The target was a bacterial thioredoxin domain-containing protein, with this sequence: MKYDEAKDRLDGYRQQIMEIRGAMRKIQSEIEPQRINDYTFKTLEGEQNLSSLFDGKDDLFVIHNMGTSCPYCTLWADGYNGVYPHLANRAAFVVISPDAPQTQQKFAAERGWKFPMLSHQGSTFAQDMGYRSESGGWLPGISVFQRRNGEIFRVSDLSEGPGDDFCTVWHLFDLLPEGANGWQPRFNYH

The starting design was an 88-residue minibinder: SQERLEKEQSRVELEAKALVAELKRKKRRGEVTEGDRRRLLAYLARLAELLEEYAKIAGPEDLRDFKGRFVDAKNIIVDGYDKVFLSQ

Structure prediction before any mutation:
């Protein structure tokens, strides 16, 4: 296919994607929220309630992270870290995982992660939010909460997966003729 | 080689996740079959085989990465399996 013809066809698909995102935005604005209990999480500083994570904001993003053994989750979090100051200006943003707080702190320091991390150990939060499989595996995703009249509501959630809109590198690689060409995330590159 | 096994892991994971997406659509239409279940289980078995082979030749850092990717993919695919075949 000629360069200009291919570019025109791809631009047409990008326009269709923008229209689909617009439709999704409309549905998102009309969702009936789910009332959520004020779950407790573990940190190095002690326990913190879900309600305290809002930190003066009305909106809270919670990233369901599968833990420090997860290269895909680490890749997502690295990306969120890169834009964290922008996210934190608009809303509260935290990462929650099954690891112990000491493990979380050590790993976050190694990665240079700036966002808060909390442990859901001893909590049913991840399971109740739908981020634990029936066979006991942890699942990646995003839950979004709002504070309304002193109560906590989940206003949306979604499952994360490799190649999704929440990890920029896959979309950049798709601009290459070979795509990702078998590339996979590592904790470190040599 | 390690590189060959890594590329094969990537290919199998991609195909299995695409199959999960397909099966979710088929479930909404009431069209899921026992053949579909076997196809998905075959991908999980293949991923386990790749991990076993990789563990024989890889150093600890590479094995950590490969195993982590395996566990991540397995969790997502098993969840898809549960939603398609075991839940309403």
């Amino acid at each position: 296919m000629k360069y200009d013809e291919a570019k025109d066809r791809l631009d047409g698909y990008r326009q269709q994607i923008m229209e689909i995102r617009g439709a999704m935005r409309k549905i998102q604005s009309e969702i009936e929220p789910q009332r959520i209990n004020d779950y407790t999480f573990k940190t190095l500083e002690g326990e913190q309630n879900l309600s305290s994570l809002f930190d003066g904001k009305d909106d809270l993003f919670v990233i369901h992270n599968m833990g420090t053994s997860c290269p895909y989750c680490t890749l997502w979090a690295d990306g969120y870290n890169g834009v964290y100051p922008h996210l934190a200006n608009r809303a509260a943003f935290v990462v929650i995982s099954p690891d112990a707080p000491q493990t979380q702190q050590k790993f976050a320091a190694e990665r240079g992660w700036k966002f808060p991390m909390l442990s859901h150990q001893g909590s049913t939060f991840a399971q109740d939010m739908g981020y634990r499989s029936e066979s006991g595996g942890w699942l990646p995703g995003i839950s979004v909460f709002q504070r309304r009249n002193g109560e906590i509501f989940r206003v949306s959630d979604l499952s994360e997966g490799p190649g999704d809109d929440f990890c920029t590198v896959w979309h950049l690689f798709d601009l290459l003729p070979e795509g990702a060409n078998g590339w996979q995330p590592r904790f470190n590159y040599h | 080689s390690q590189e060959r096994l890594e590329k094969e892991q990537s290919r199998v994971e991609l195909e299995a996740k695409a199959l999960v997406a397909e099966l979710k659509r088929k479930k909404r239409r009431g069209e899921v079959t026992e053949g579909d279940r076997r196809r998905l289980l075959a991908y999980l078995a293949r991923l386990a085989e790749l991990l076993e082979e990789y563990a024989k030749i890889a150093g600890p850092e590479d094995l950590r990465d490969f195993k982590g990717r395996f566990v991540d993919a397995k969790n997502i695919i098993v969840d898809g399996y549960d939603k398609v075949f075991l839940s309403q």

The site combined a helical patch around the target's Pro71 and Tyr72 with several loops. The binder's helix 1 lay against target residues Tyr72, Pro162, Gly182, Gln184 and Arg186. Its helix 3 ran from the target's Arg186 and Phe187, past Met66, Cys70 and Tyr72, to the loop spanning Glu134 to Pro140. All structures and binding outcomes described here were predicted by a model rather than measured. Each candidate was made from the best design so far and compared with it.

## Candidate 1: S10D and R69Y

S10D put an acid in the binder's helix 1, where Ser10 had rested against the target's Gly182 and Gln184. In helix 3, R69Y replaced an arginine that lay against target residues Pro71, Tyr72, Gln184 and Pro185 and hydrogen-bonded to the Pro185 backbone.

Predicted affinity decreased, and the starting design was kept. The candidate could not be placed reliably on the target, so its contacts were unknown, and either substitution could have been responsible.

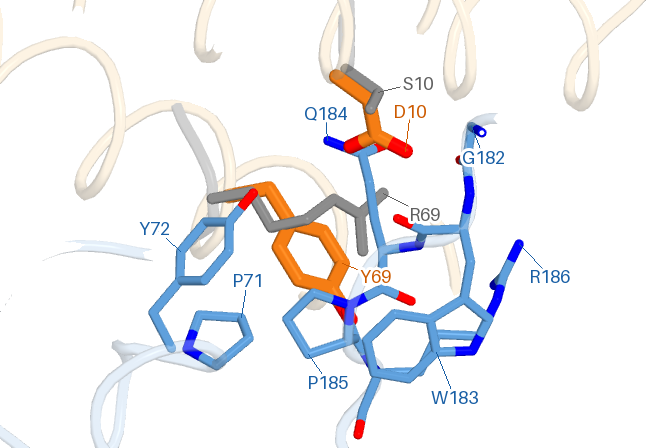
S10D and R69Y overlaid on the earlier pose near target Tyr72, Gly182, Gln184 and Pro185, with old side chains gray, new ones orange and target residues blue. These views use one predicted model apiece and draw its polar contacts as dashes; a bond that most other predictions lack is treated as absent in the text.

## Candidate 2: R64W and D65L

R64W and D65L made two charged helix 3 residues hydrophobic. Arg64 had leaned on the target's Phe187, while Asp65 had formed a salt bridge with target Arg186 and a hydrogen bond to the Phe187 backbone.

The pair lowered predicted affinity and was dropped. No dependable binding pose emerged. Leucine cannot reproduce a carboxylate's polar interactions, which was one plausible cause, although the bulky tryptophan may also have contributed.

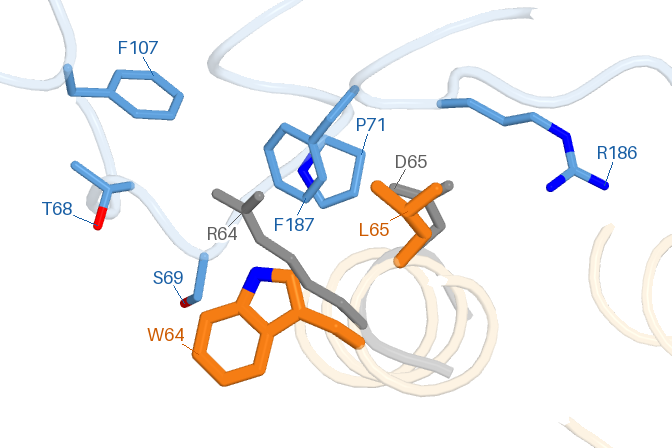
R64W and D65L overlaid on the earlier pose beside target Arg186 and Phe187.

## Candidate 3: R69I

R69I changed only the binder's Arg69, placing a short, branched hydrocarbon where arginine had stretched past the target's Pro71 and Tyr72 to the Pro185 backbone.

Predicted affinity fell, and the binder's position became uncertain. Isoleucine lacks both arginine's reach and its side-chain hydrogen-bond donors, either of which may have mattered.

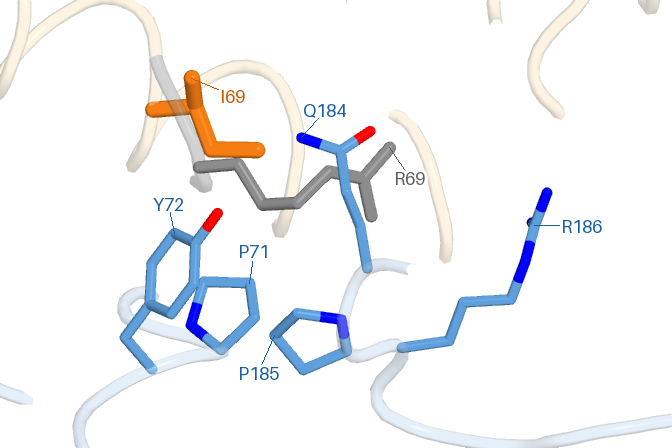
R69I overlaid on the earlier pose among target Pro71, Tyr72 and Pro185.

## Candidate 4: E13M

In the binder's helix 1, E13M exchanged a glutamate that hydrogen-bonded to the target's Tyr72 for a flexible, nonpolar methionine.

Predicted affinity increased greatly, making this the best design so far. Met13 packed against Tyr72, which lost its contact with the binder's Asp72. Binder Glu6 gained a backbone hydrogen bond with target Gln184, and binder Lys17 reached target Gly161. The tyrosine ring probably suited a nonpolar neighbor better than a carboxylate, which is costly to withdraw from water.

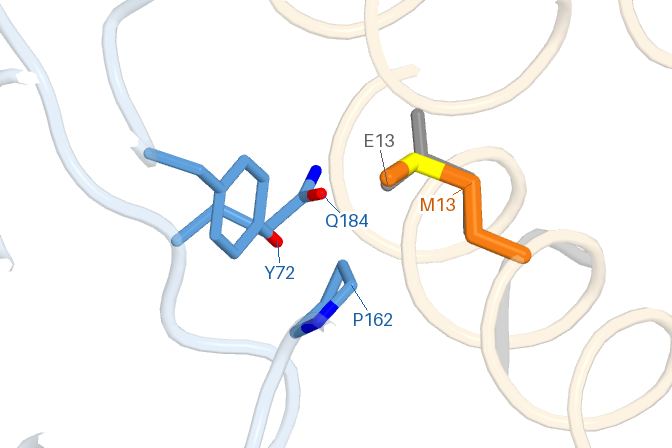
E13M with target Tyr72, Pro162 and Gln184.

## Candidate 5: R69F

With Met13 carried forward, R69F introduced an aromatic ring into helix 3. The arginine it replaced touched the target's Pro71, Tyr72 and Gln184 and still bonded to the Pro185 backbone.

A large decrease in predicted affinity followed, with no trustworthy model of the complex. Rings often pack well against proline and tyrosine, but this rigid, nonpolar one apparently could not stand in for a flexible chain with a polar tip.

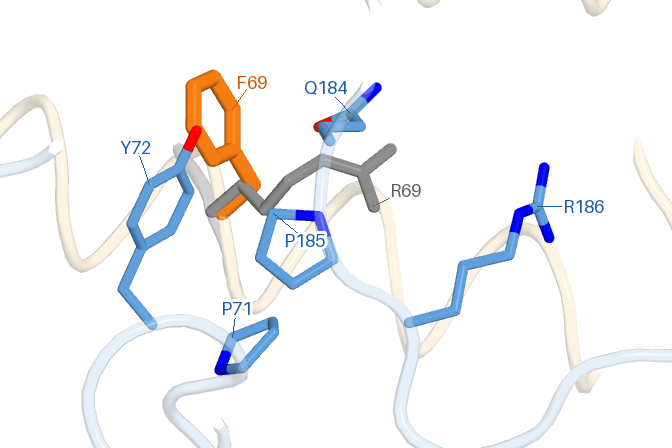
R69F beside target Pro71, Tyr72, Gln184 and Pro185.

## Candidate 6: D82K

D82K reversed the charge of the binder's Asp82, which sat toward the end of helix 3 against the target's Glu134.

Predicted affinity dropped sharply, so Asp82 stayed. A lysine near a glutamate might have been expected to help, but the model found no convincing placement for this candidate, leaving the result unexplained.

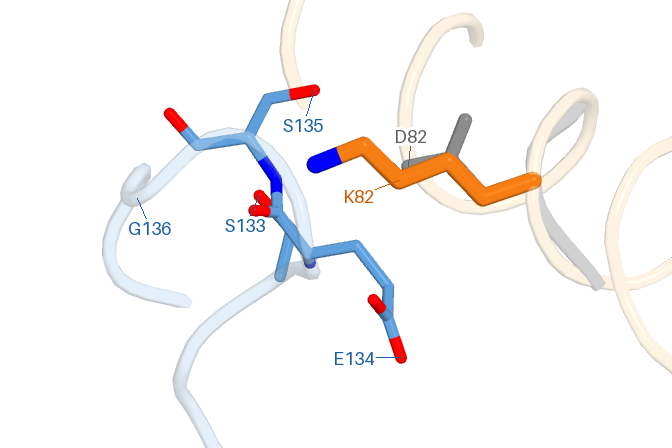
D82K overlaid on the earlier pose near target Ser133, Glu134 and Ser135.

## Candidate 7: R69V

R69V put a small, branched valine in place of the binder's Arg69, the neighbor of target Pro71, Tyr72 and Gln184 and the hydrogen-bond partner of Pro185.

This substitution greatly decreased predicted affinity. Valine kept the packing partners but not the hydrogen bond. Elsewhere, binder Ile76 shifted from target Pro140 to Pro162, and binder Glu61 and Asn75 lost touch with target His190 and Gly137, respectively. Arginine may therefore have helped seat the whole helix.

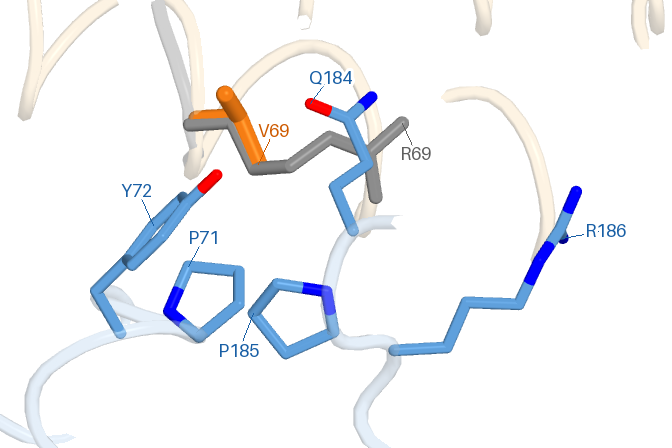
R69V with target Pro71, Tyr72, Gln184 and Pro185.

## Candidate 8: R69Y and D79L

R69Y replaced the binder arginine that bonded to the target's Pro185. Farther along helix 3, D79L replaced an aspartate lying against target Ser133 and Leu139.

Predicted affinity fell steeply. Tyr69 nevertheless preserved arginine's packing and a hydrogen bond to the Pro185 backbone, while Leu79 touched only Leu139. Other contacts shifted, with the losses including the bond between binder Glu6 and target Gln184. A bond to Pro185 was evidently no guarantee, though the effects of the two substitutions could not be separated.

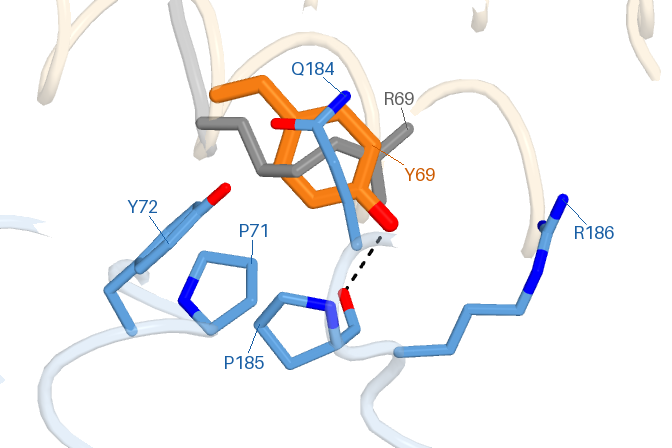
R69Y among target Pro71, Tyr72, Gln184 and Pro185.

## Candidate 9: R69E

R69E reversed the charge at binder position 69, where arginine met the target's Pro71, Tyr72, Gln184 and Pro185.

The result was a large decrease in predicted affinity and an unresolved pose. A charged glutamate side chain cannot donate a hydrogen bond to proline's carbonyl, and it may also have been poorly placed between the binder's own Asp65 and Asp72.

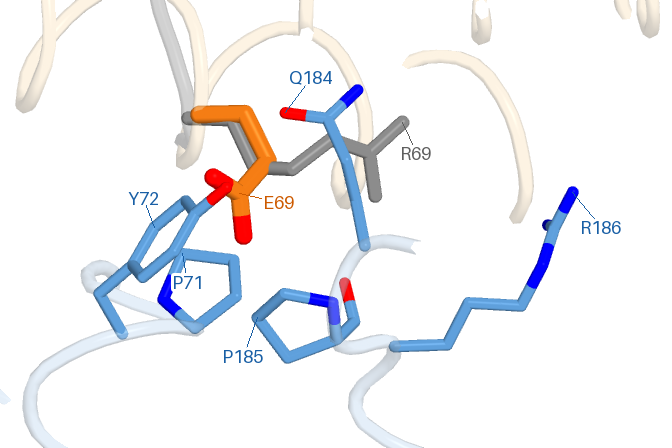
R69E overlaid on the earlier pose near target Tyr72, Pro185 and Arg186.

## Candidate 10: S10Y

S10Y enlarged the binder's Ser10, a small helix 1 residue tucked against the target's Gly182 and Gln184.

Predicted affinity decreased, leaving the E13M candidate as the best design so far. Tyr10 kept Gln184 and reached target Trp170 but gave up Gly182, which binder Lys7 now touched. The new aromatic contact brought no net benefit, perhaps because a small residue let the helix fit this loop more closely.

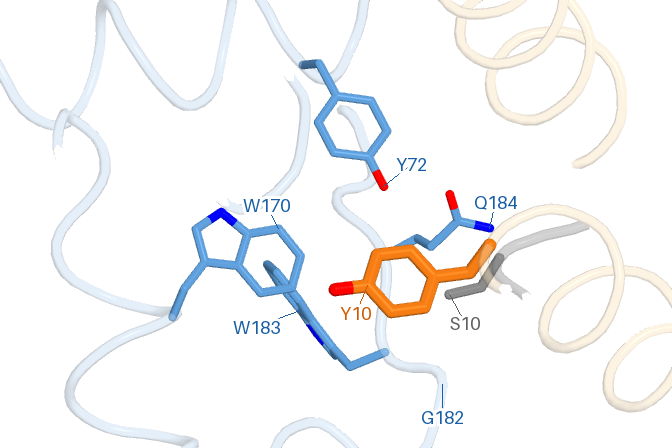
S10Y with target Trp170, Gly182 and Gln184.

## Candidate 11: M13I and D82E

M13I put a branched side chain where the binder's Met13 had packed against target Tyr72. D82E lengthened the binder acid next to target Glu134 by one carbon.

Together they increased predicted affinity, and both were carried forward. Ile13 touched the target's Pro162 as well as Tyr72, while Glu82 hydrogen-bonded to the backbone of target Glu134 and Ser135 and to the Ser135 side chain. Binder Asp72 also regained contact with Tyr72. Broader nonpolar packing, the acid's longer reach, or both could have accounted for the gain.

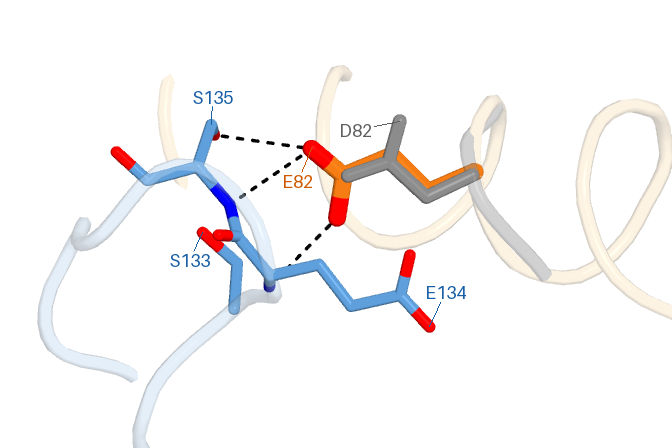
D82E beside target Ser133, Glu134 and Ser135.

## Candidate 12: I76E

I76E placed a charge in helix 3, where the binder's Ile76 had rested on the target's Pro140.

Predicted affinity decreased markedly, and the model did not settle on a pose. The likely cost was trading a hydrophobic contact for a partly buried carboxylate, to which proline could offer no hydrogen bond.

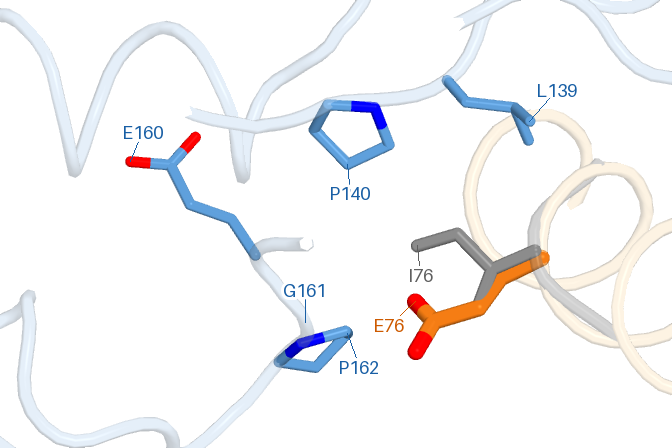
I76E overlaid on the earlier pose near target Leu139, Pro140, Glu160 and Pro162.

## Candidate 13: S10K and D62Q

S10K put a long, positive side chain where the binder's Ser10 met target Gly182 and Gln184. D62Q neutralized a helix 3 aspartate that formed a salt bridge with target Arg186.

The combination caused a steep fall in predicted affinity and gave no reliable structure to inspect. Crowding at position 10 and removal of the charge pairing were both plausible causes.

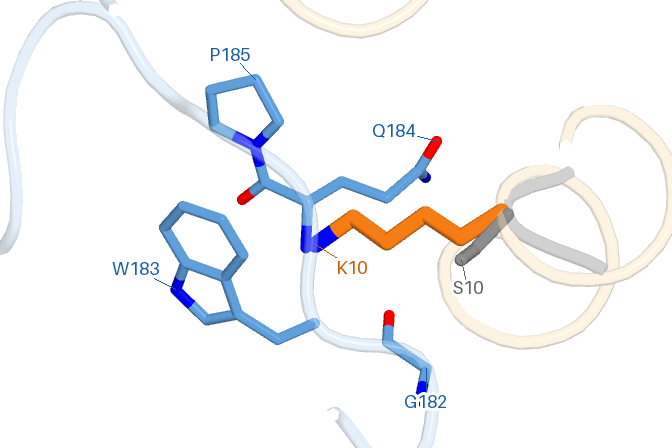
S10K overlaid on the earlier pose beside target Gly182, Trp183 and Gln184.

## Candidate 14: R69T and I76L

R69T shortened the binder residue that spanned target Pro71, Tyr72, Gln184 and Pro185. I76L changed the branching of the one resting on target Pro140.

Predicted affinity went down, and neither substitution was kept. Thr69 touched only Tyr72, and binder Asp65 lost its hydrogen bond to the target's Phe187 backbone. Leu76 retained Pro140 and added target Pro162. These contacts pointed toward threonine as the problem, but neither change was tested alone.

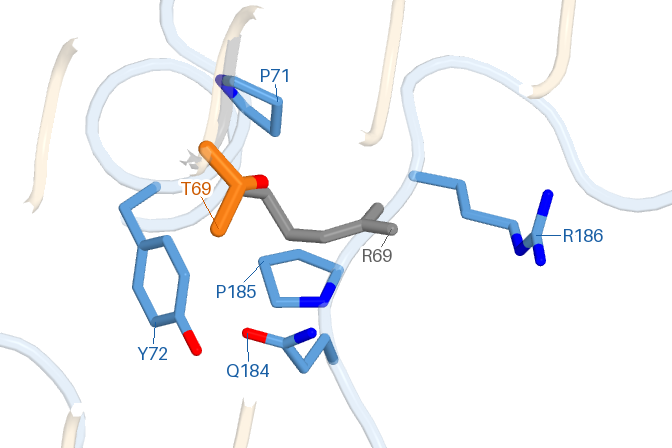
R69T with target Pro71, Tyr72, Gln184 and Pro185.

## Candidate 15: D72F

D72F introduced a phenyl ring midway along helix 3. The binder's Asp72 had lain against the target's Met66, Cys70 and Tyr72 and hydrogen-bonded to that tyrosine's backbone.

Predicted affinity rose, and this candidate became the best design so far. Phe72 gave up the hydrogen bond but kept those neighbors and extended to target Trp76 and Pro162, while binder Asn75 gained contact with Met66. This largely nonpolar pocket was probably better filled by a ring than by a small acid.

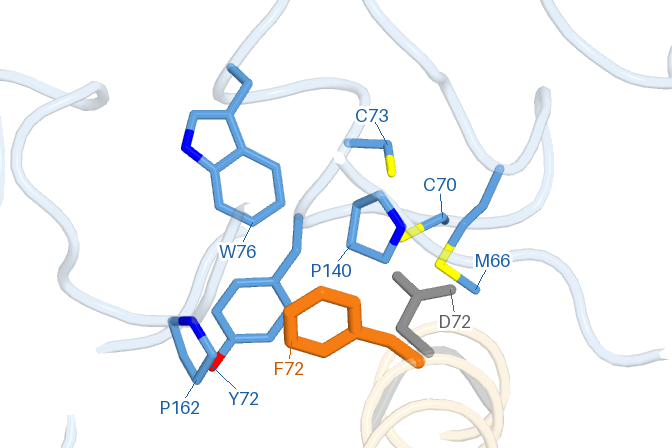
D72F among target Met66, Cys70, Tyr72, Trp76 and Pro162.

## Candidate 16: E6T

Early in the binder's helix 1, E6T replaced a glutamate that made a salt bridge with target Arg186 and a backbone hydrogen bond with target Gln184.

Predicted affinity was essentially unchanged, and Glu6 was retained. Thr6 kept the backbone bond but lost the salt bridge. That bridge seemed dispensable, possibly because the binder's Asp62 and Asp65 also paired with Arg186.

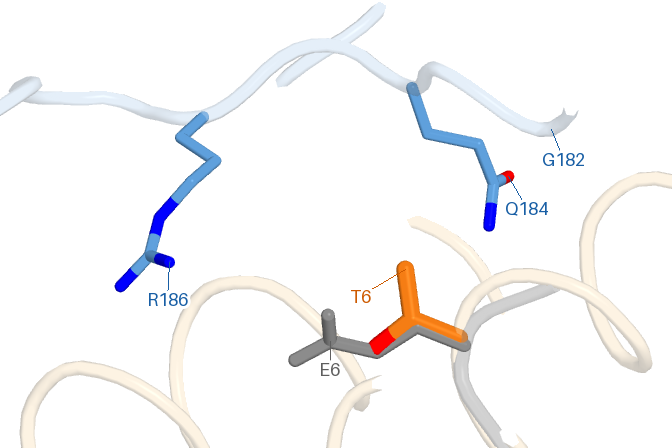
E6T near target Gly182, Gln184 and Arg186.

## Candidate 17: G68H

G68H added a side chain to helix 3 where the binder's Gly68 had only grazed the target's Ser69 and Pro71.

Predicted affinity decreased greatly. His68 packed against both residues and hydrogen-bonded to the Ser69 backbone, but binder Lys17 lost its bond to the target's Pro162 backbone, and binder Glu61 parted from target His190. The added bulk may have levered the binder away from these more distant partners.

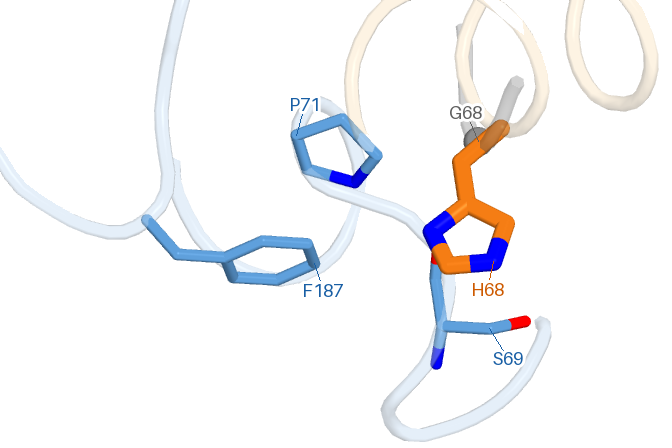
G68H beside target Ser69, Pro71 and Phe187.

## The resulting design and what the predictions favored

The best design overall was candidate 15: SQERLEKEQSRVILEAKALVAELKRKKRRGEVTEGDRRRLLAYLARLAELLEEYAKIAGPEDLRDFKGRFVFAKNIIVDGYEKVFLSQ

It differed from the start by E13I, D72F and D82E, and had much higher predicted affinity and a confidently modelled interface.

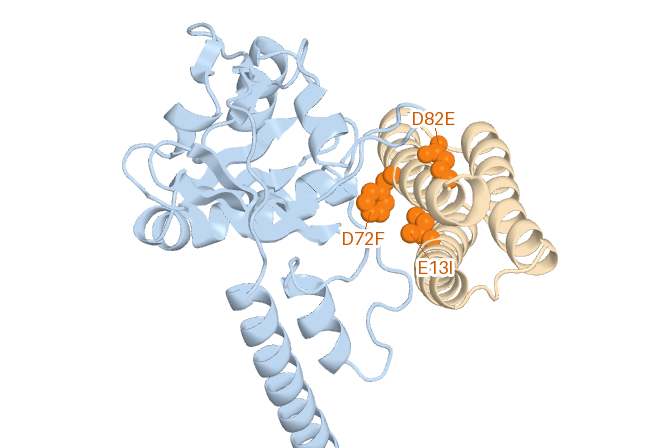
The final complex, with the target pale blue, the binder pale orange and the side chains that differ from the start as orange spheres.

The predictions favored a nonpolar center: methionine or isoleucine at binder position 13 near target Tyr72 and Pro162, phenylalanine at 72 in the pocket lined by target Met66 and Trp76, and isoleucine at 76 on target Pro140. Acids fared worse at all three positions.

Around that center, they favored specific polar side chains. Binder Arg69 combined packing with a hydrogen bond to the target's Pro185 backbone, and every candidate that replaced it lost predicted affinity. At binder position 82, the best design used glutamate to reach the target's Glu134 and Ser135. Binder Asp62 and Asp65 appeared worth keeping opposite target Arg186, though each was changed only alongside another residue, whereas Glu6 tolerated threonine.

The predictions also argued against lysine at binder position 82 and against bulky residues at 10 and 68, where serine and glycine did better even though their larger replacements made new contacts.